Mutating an antibody Fv against a TSCPD domain protein

The target is a TSCPD domain-containing protein from the Asgard group of archaea, and the sequence used here may be one domain of it. The binding site combines its C-terminal helix with neighbouring strands and loops, so it offers both hydrophobic surface and exposed glutamates.

Target sequence: MTETEYTYNPADGTDTCKISFNFELIEEEGKIIIKQLTIDGEKGCIGHNKSISLLVRDRVIQDLPIEELKEAGCKRASSCSQELAKALELLLKSRNELLE

Starting antibody Fv: VH: QVQLQQSDAELVKPGASVKISCKASGYTFTNHRIHWAKQKPEQGLEWIGYIDPEDGETKYNEKFKGKATLTADKSSSTAYMQLNSLTSEDSAVYFCKRDKNNHWGQGTTLTVSS VL: DIQMTQSPASLSVSVGETVTITCRASENSGNFNAWYQQKQGKSPQLLVYAGFLLLDGVPSRFSGSGSGTQYSLKINSLQSEDFGSYYCQHHEDGVQTFGGGTRLEIK

A model of the two together, with the target as the first chain:
């Protein structure tokens, strides 16, 4: 099994905390597993982002509550949770068009 | 196990039409689209279009509109591609492919010769 | 529709060498890029999806990368079973576009 790096950055021009999501992923038996998430940036909610990184470790992306993450807003137009949901959806949509 | 079995190679004359079949087994035929692609030795793969066997919905690459017609028969679990007004440019190997996963037919060689 | 321009068209290399195959998209294709391997006489097989994620069972000497309009497949330490043809693909909402292919020949 080979870990693959996936970096997602919120779109320029969107009102976000401008943090980067850096995933280390593997695929095993059709499941995409987060081996590590690192969230980089000075403007995010440090405790929240560290908690997310710890909670998603070793989780299967297909099992994560992506629809609920879309609802987890903050005062910004798009929260870190909503951007995480976008990062995960993009990856799954691309995979599912070819494999699911 | 999923299989897509295509019809045998065809040798045809210019101006004719041909109908290539793709018989599916090992899954519920109406649950997946069937895509078609053309491959020439020097030109790689070209996507032709797809058909959804459930309702007959099709979508075509603009390049192949008028050239190719895609149909499906639920009762035989078979998709078809008809190619019209054949020219030497239509000589190629044609593949069917199920959407999702790596399930391709074995290919059907079409030779258009005067 | 998006166009994919793949290079090189063919390449002769020795076992153990590193190979890079490049695909240029006519517009930003995001993560909707894939790479296929086709061995002679066989149908294409998926190697890489989402631009960089290796399908389970694909050797780690393969890697996908890229951003914007340029995408690459790299094969480190080429093995004899790696020869064949390679295709990039963009896919979106059922529409598929393939690159012209690269024949990889082992010297």
């Amino acid at each position: 099994m080979t870990e693959t790096e996936y970096t997602y950055n919120p779109a320029d021009g969107t009102d976000t905390c401008k943090i980067s999501f850096n995933f280390e992923l593997i695929e095993e038996e059709g499941k995409i597993i987060i081996k590590q998430l690192t969230i980089d940036g000075e403007k995010g909610c440090i405790g929240h982002n560290k908690s997310i990184s710890l909670l998603v470790r070793d989780r299967v992306i297909q099992d994560l509550p992506i629809e609920e993450l879309k609802e987890a807003g903050c005062k910004r137009a798009s929260s870190c949770s909503q951007e995480l949901a976008k990062a995960l959806e993009l990856l799954l949509k691309s995979r599912n068009e070819l494999l699911e | 196990q999923v299989q897509l079995q295509q019809s045998d190679a065809e040798l045809v004359k210019p101006g004719a039409s041909v109908k290539i079949s793709c018989k599916a087994s090992g899954y519920t035929f109406t649950n997946h689209r069937i895509h078609w692609a053309k491959q020439k030795p020097e030109q790689g793969l070209e996507w032709i279009g797809y058909i959804d066997p459930e309702d007959g919905e099709t979508k075509y690459n603009e390049k192949f509109k008028g050239k190719a017609t895609l149909t499906a028969d639920k009762s035989s679990s078979t998709a078809y591609m008809q190619l019209n007004s054949l020219t030497s440019e239509d000589s190629a190997v044609y593949f069917c492919k199920r959407d999702k996963n790596n399930h391709w037919g074995q290919g059907t060689t079409l030779t258009v010769s005067s | 529709d998006i166009q994919m321009t793949q290079s090189p068209a063919s390449l002769s290399v020795s076992v153990g060498e590193t190979v890079t195959i490049t695909c240029r998209a006519s517009e930003n294709s995001g993560n909707f890029n894939a790479w296929y391997q086709q061995k002679q006489g066989k149908s294409p097989q998926l190697l890489v999806y989402a631009g960089f994620l290796l399908l389970d069972g694909v050797p780690s000497r393969f890697s996908g990368s890229g951003s914007g309009t340029q995408y690459s497949l790299k094969i480190n330490s080429l093995q004899s079973e790696d020869f064949g043809s390679y295709y990039c693909q963009h896919h979106e909402d059922g529409v598929q576009t393939f690159g012209g292919g690269t024949r990889l020949e082992i010297k």

All structures and binding outcomes here come from computation, not experiment. Numbering runs sequentially along each chain and follows no antibody scheme. Binder residues are marked heavy or light, and all others belong to the target.

In the starting model, the light chain makes most of the contacts. CDR-L1 and CDR-L3 lie along the helix, CDR-L2 reaches across the strands, and CDR-H3 meets the end of the helix. Each variant is built on and compared with the template, meaning the best design so far, which at first is the starting Fv.

1. The first variant changes light leucine 55 to aspartate, light aspartate 56 to valine and light aspartate 93 to asparagine. By the model's reckoning, it is a far weaker binder than the template. In the template, light Leu55 rests against Leu99, light Asp56 hydrogen-bonds to the Glu29 backbone, and light Asp93 forms a salt bridge with Lys93. The variant has no reliable docked structure, so any explanation is an inference. Putting a charge beside a leucine, removing a hydrogen-bonding side chain and neutralising half of a salt bridge could each be costly. The template stays.

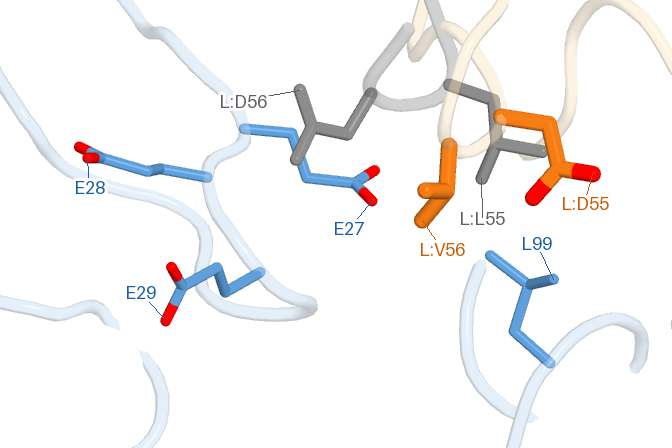
Light leucine 55 to aspartate and light aspartate 56 to valine, overlaid on the template pose near Glu27, Glu29 and Leu99, with old side chains gray, new ones orange and target residues blue. The close-ups each come from a single predicted structure, whose polar contacts are dashed; some don't hold up in repeat predictions, and the text doesn't count them.

2. Light glutamate 92 to lysine is evaluated alone. This variant is predicted to bind much more weakly than the template. Light Glu92, in CDR-L3, only grazes Glu97, and the lysine variant cannot be placed with confidence. The contacts do not explain this loss, since a positive charge near a glutamate looks attractive on paper. The mutation is dropped.

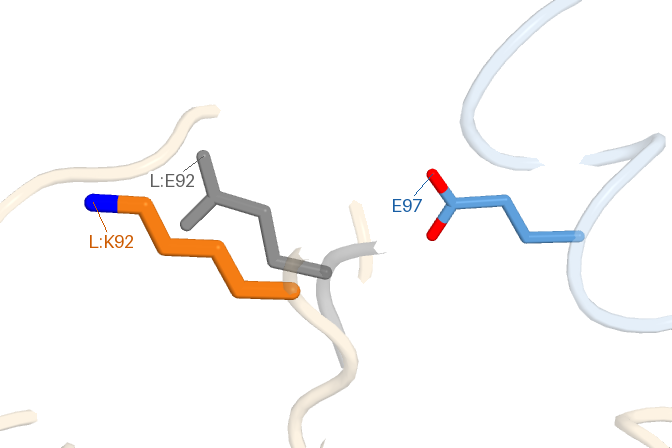
Light glutamate 92 to lysine, overlaid on the template pose beside Glu97.

3. If the binder is given light aspartate 56 to arginine and light aspartate 93 to lysine, it is expected to bind far worse. Light Asp56 sits against Glu27 and light Asp93 lies close to Glu97, so reversing their charges might seem helpful. However, light Asp93 also pairs with Lys93, which a lysine would probably repel. The new binding pose is uncertain and the two effects cannot be separated. Neither mutation is kept.

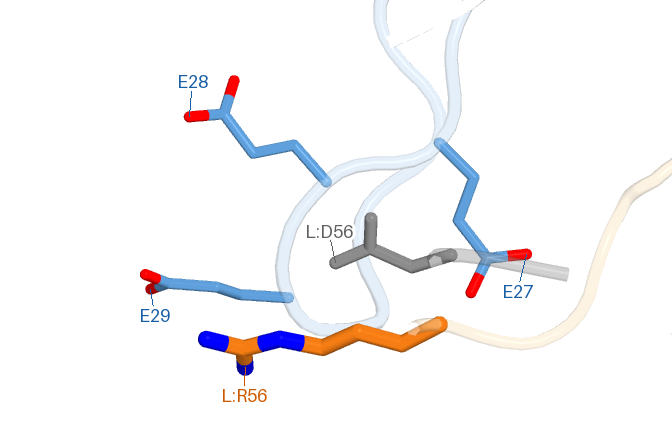
Light aspartate 56 to arginine, overlaid on the template pose near Glu27, Glu28 and Glu29.

4. In the modelled complex, light glutamate 92 to phenylalanine with light aspartate 93 to arginine is a strongly affinity-reducing change. No dependable pose emerges. The pair strips CDR-L3 of its acidic side chains and again replaces the partner of Lys93 with a like charge, which may account for the loss. The template is unchanged.

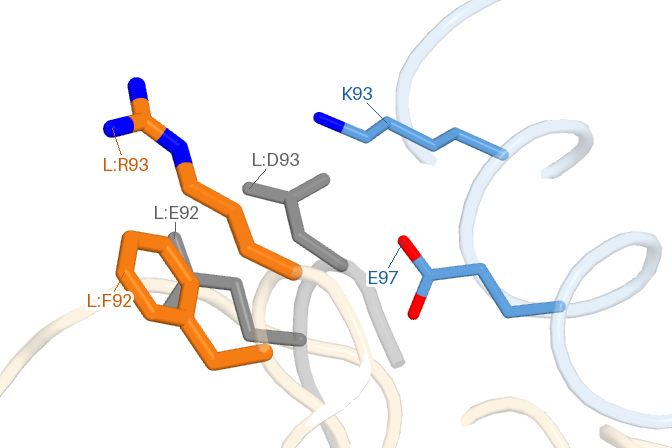
Light glutamate 92 to phenylalanine and light aspartate 93 to arginine, overlaid on the template pose near Lys93 and Glu97.

5. Heavy asparagine 101 to glycine, light asparagine 31 to lysine and light phenylalanine 52 to tyrosine together seem to hurt predicted binding. In the template, heavy Asn101 hydrogen-bonds to the backbone of Leu98 and Leu99. Light Asn31 touches Leu90 and bonds through its backbone to Ser94, while light Phe52 lies against Thr4, Tyr6 and Leu91. The new contacts are uncertain, and this variant alone cannot show which mutation matters. All three are discarded.

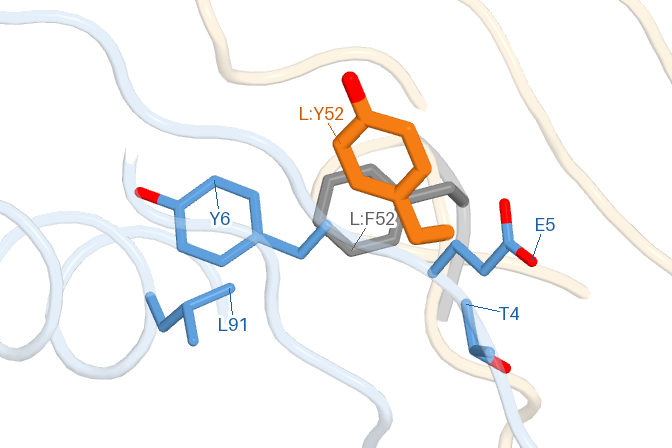
Light phenylalanine 52 to tyrosine, with Thr4, Glu5, Tyr6 and Leu91.

6. This variant changes heavy asparagine 101 to glutamine, light leucine 53 to phenylalanine and light leucine 55 to glutamine. The model rates it a much weaker binder than the template. Light Leu53 nestles against Leu25 and Ile32, and light Leu55 covers Leu99. With no trustworthy new pose, one can only suggest that the ring crowds the first patch, that a polar amide suits the second poorly, or that the longer heavy-chain residue misplaces a hydrogen bond. None is carried forward.

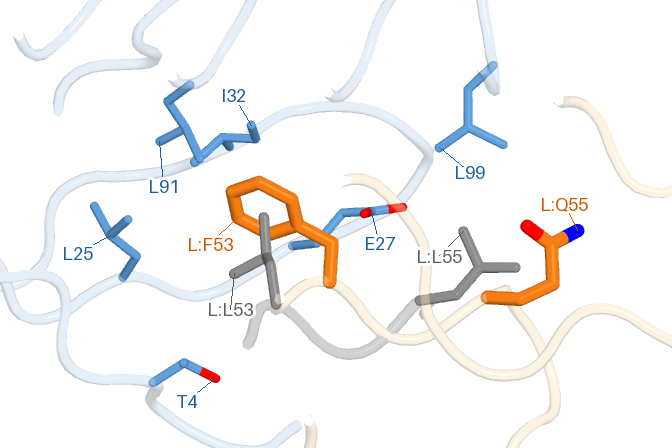
Light leucine 53 to phenylalanine and light leucine 55 to glutamine, overlaid on the template pose near Leu25, Ile32 and Leu99.

7. Light asparagine 31 to lysine is evaluated by itself. Its computed binding is far weaker than the template's. The asparagine sits by Leu90 and Ser94, whereas the lysine variant finds no convincing placement. A long, positive side chain may be unwelcome near hydrophobic Leu90 and positive Lys93. The template keeps its asparagine.

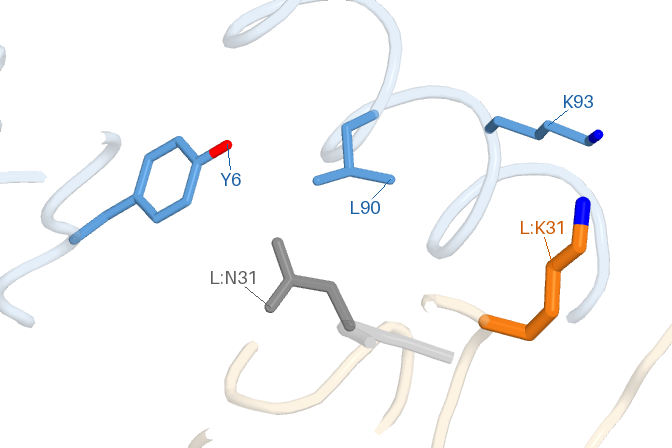
Light asparagine 31 to lysine, overlaid on the template pose near Tyr6, Leu90 and Lys93.

8. Given light phenylalanine 32 to glycine, the binder is expected to hold the target far less well. The ring spreads across the helix at Leu90, Lys93, Ser94 and Glu97, a reminder that even charged residues offer carbon surface for packing. Glycine removes the ring and may also loosen CDR-L1, and the model no longer settles on a binding pose. The phenylalanine stays.

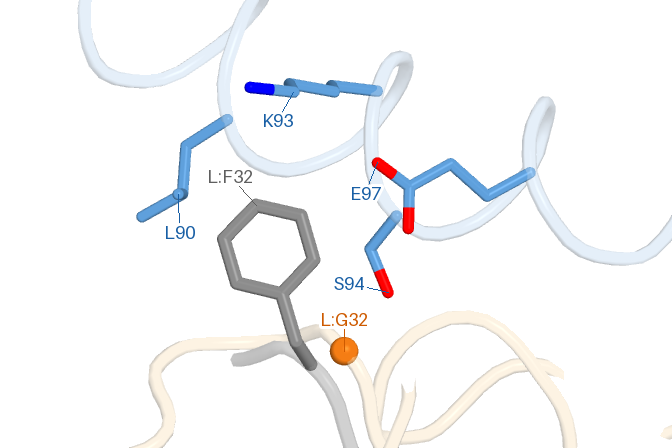
Light phenylalanine 32 to glycine, overlaid on the template pose against Leu90, Lys93, Ser94 and Glu97.

9. Light phenylalanine 52 to tyrosine, on its own, is predicted to reduce affinity sharply and is not kept. It adds only a hydroxyl to the ring that meets Thr4, Tyr6 and Leu91. The resulting pose is unreliable, but that hydroxyl may lack room or a hydrogen-bond partner. This mutation and the lysine of variant 7 each fare worse alone than variant 5, which contains both, so outcomes cannot simply be read from one setting into another.

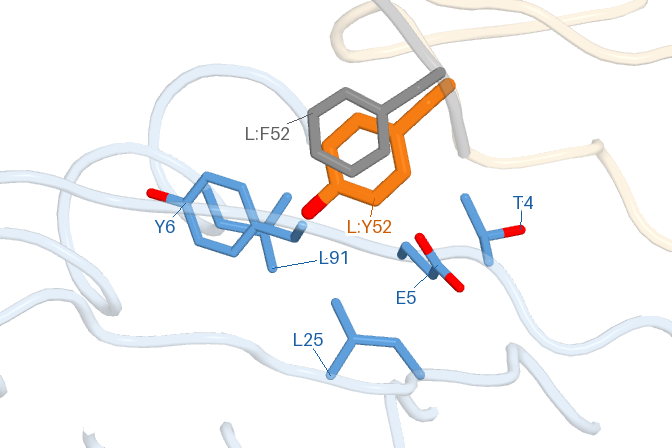
Light phenylalanine 52 to tyrosine, overlaid on the template pose near Thr4, Tyr6, Leu25 and Leu91.

10. Heavy asparagine 101 to glutamate with light aspartate 56 to glutamate appears, in the model, to hurt binding. Both original residues hydrogen-bond to target backbone, and the contacts of their replacements are unresolved. The heavy mutation brings negative charge near Glu100 and the helix's C-terminal end, where it is generally unfavourable. The light mutation keeps an acid beside Glu27 and Glu29 and lengthens it. Either could be responsible, and the template stands.

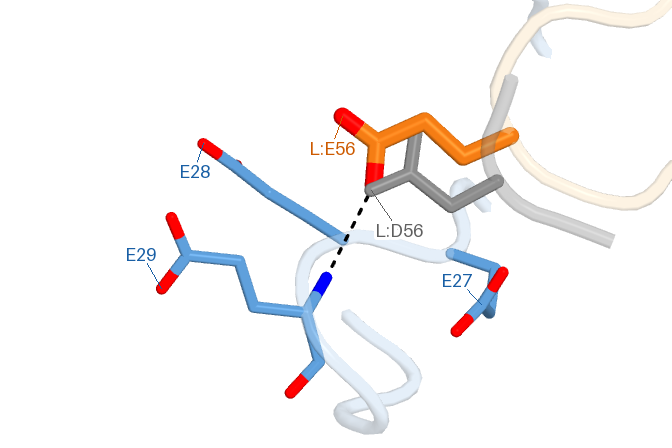
Light aspartate 56 to glutamate, with Glu27, Glu28 and Glu29.

11. This variant changes light aspartate 56 to threonine. By the model's reckoning, it is a stronger binder than the template. Threonine retains the hydrogen bond to the Glu29 backbone, packs against that residue, and bonds to Glu27 through both side chain and backbone. A small, neutral hydroxyl side chain plausibly suits this acidic stretch because it donates a hydrogen bond where aspartate is repelled. Elsewhere, light Asn31 loses touch with Leu90 and light Tyr49 gives up its hydrogen bond to Glu27. This variant becomes the template.

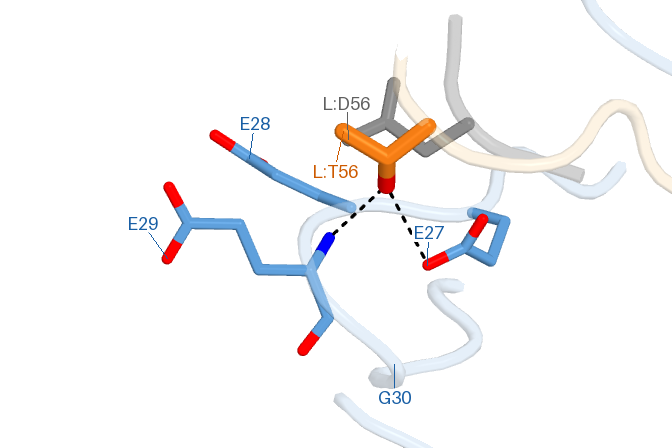
Light aspartate 56 to threonine, with Glu27, Glu28, Glu29 and Gly30.

12. Light tyrosine 49 to asparagine is evaluated next. This variant is predicted to bind far more weakly than the template. Although it is a framework residue, light Tyr49 contacts Glu27, Arg95 and Leu99, spanning strand and helix. Asparagine is probably too small and polar to fill that space, though no firm pose shows this. The tyrosine is retained.

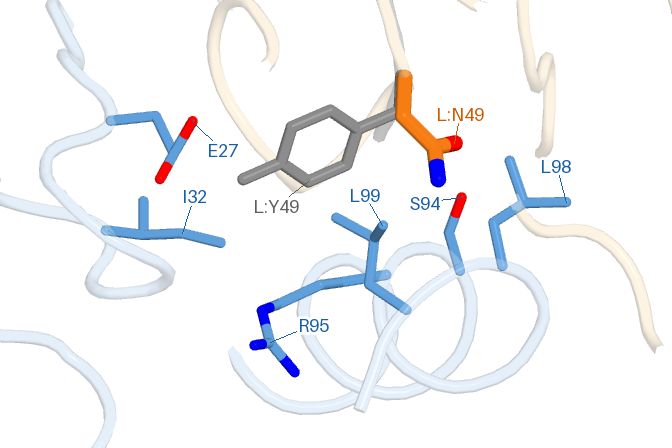
Light tyrosine 49 to asparagine, overlaid on the template pose near Glu27, Ile32, Arg95 and Leu99.

13. If the binder receives heavy asparagine 101 to glycine and light asparagine 31 to glycine, it is expected to bind much worse. In the current template, heavy Asn101 touches Leu99 and bonds to the backbone of Leu98 and Glu100, while the backbone of light Asn31 bonds to Ser94. Glycine can still make backbone hydrogen bonds, but its flexibility may leave the loops less ready to form them. The variant's placement is uncertain, and both mutations are dropped.

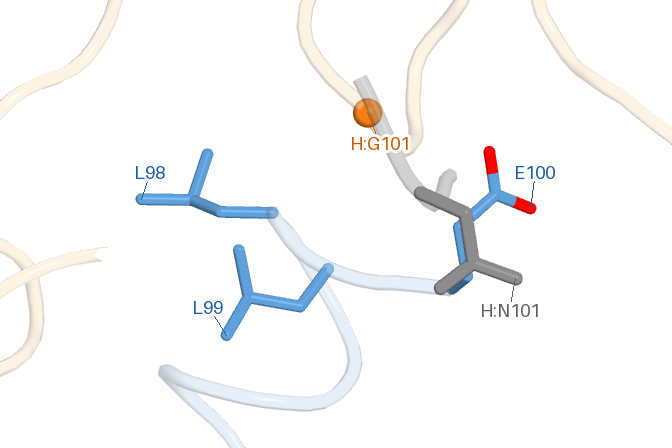
Heavy asparagine 101 to glycine, with Leu98, Leu99 and Glu100.

14. For the modelled complex, light asparagine 31 to serine is a strongly affinity-reducing change. The template's contact here, with Ser94, uses backbone atoms that serine also has, and no credible new pose is available. The contacts therefore leave the loss unexplained. The template remains.

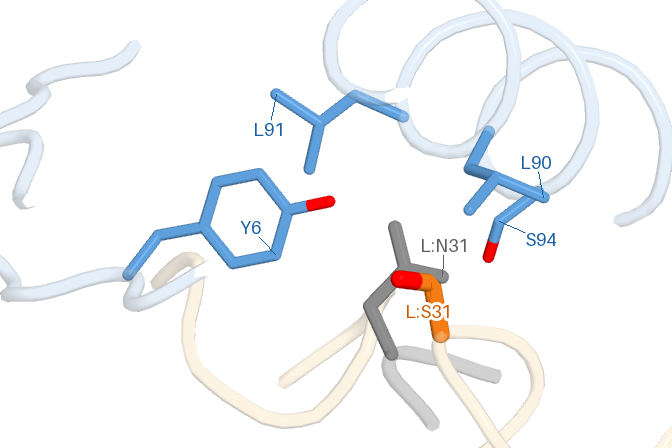
Light asparagine 31 to serine, with Tyr6, Leu90, Leu91 and Ser94.

15. Heavy arginine 98 to glycine, light asparagine 31 to tyrosine and light asparagine 33 to leucine together seem to help predicted binding. Light Tyr31 preserves the backbone bond to Ser94 and reaches the target's first strand, lying against Tyr6 and hydrogen-bonding to the Thr7 backbone. The other two positions make no lasting target contact before or after, but may influence loop shape. Heavy Lys100 lets go of Asn96, Leu99 and Glu100, while heavy His32 and heavy Asp99 gain bonds to the Glu100 backbone and heavy Asn101 to that of Leu99. The tyrosine offers the most direct explanation, but its share is not isolated. All three mutations enter the template.

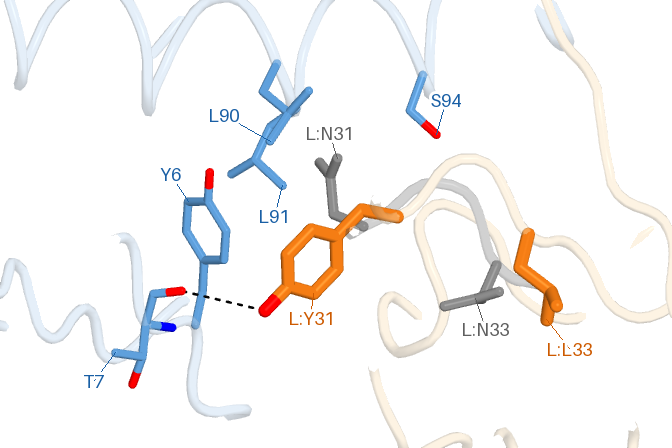
Light asparagine 31 to tyrosine and light asparagine 33 to leucine, with Tyr6, Thr7, Leu90 and Ser94.

16. This variant changes heavy aspartate 99 to asparagine and light phenylalanine 52 to leucine. The model judges it a stronger binder than the template. Heavy Asn99 keeps the backbone pairing with Glu100, packs against it and adds a hydrogen bond to the Glu97 backbone. An amide can donate to the exposed carbonyls at a helix end, which may suit this spot better than an acid. Light Leu52 gives up the ring's contacts with Leu25 and Leu91, but stays against Thr4 and Tyr6 and bonds to Thr4 through its backbone, while light Leu53 regains Leu25. Neither mutation can take sole credit, and both are kept.

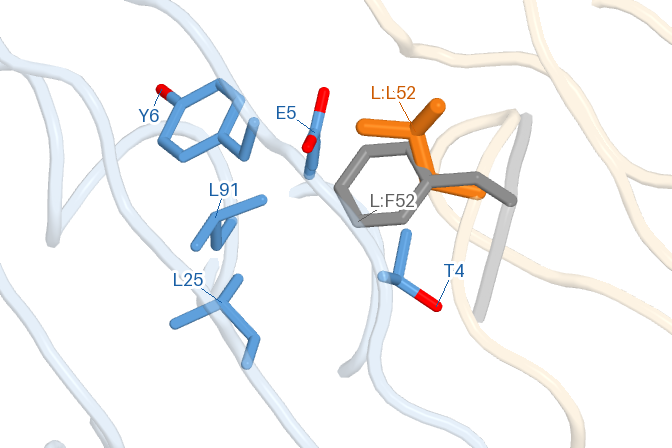
Light phenylalanine 52 to leucine, with Thr4, Tyr6, Leu25 and Leu91.

The best design overall is variant 16, which also carries the mutations of variants 11 and 15. It differs from the start at heavy Gly98, heavy Asn99, light Tyr31, light Leu33, light Leu52 and light Thr56. It is predicted to bind far better than the starting Fv, and its interface is modelled with confidence.

Final sequence: VH: QVQLQQSDAELVKPGASVKISCKASGYTFTNHRIHWAKQKPEQGLEWIGYIDPEDGETKYNEKFKGKATLTADKSSSTAYMQLNSLTSEDSAVYFCKGNKNNHWGQGTTLTVSS VL: DIQMTQSPASLSVSVGETVTITCRASENSGYFLAWYQQKQGKSPQLLVYAGLLLLTGVPSRFSGSGSGTQYSLKINSLQSEDFGSYYCQHHEDGVQTFGGGTRLEIK

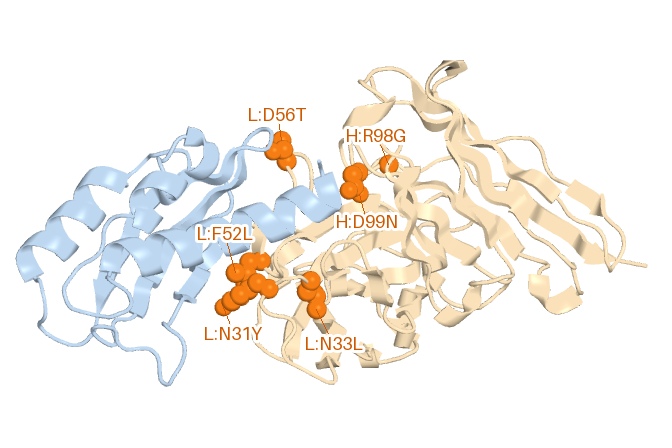
The whole final complex, with the target pale blue, the binder pale orange and the side chains that differ from the start as orange spheres.

Against this target, the predictions favour aromatic and aliphatic cover over the helix and adjacent strands. Light Phe32 and light Tyr49 appear to need their large rings, and light Leu53 and light Leu55 match the hydrophobic surface of Leu25, Ile32 and Leu99. The best-rated combination also has a tyrosine at light position 31 that reaches Tyr6 and Thr7, and a nonpolar leucine at light position 52.

At the acidic edges, the predictions favour neutral hydrogen-bond donors: threonine at light position 56 and, on evidence from combined mutations only, asparagines at heavy positions 99 and 101. They also favour leaving CDR-L3 acidic, with light Glu92 in place, light Asp93 facing Lys93 and light His91 bonding to Glu97. They argue against adding lysine or arginine merely because the target has glutamates nearby, against shrinking light positions 31, 32 or 49, and against polar groups at light position 52 or, less certainly, light position 55.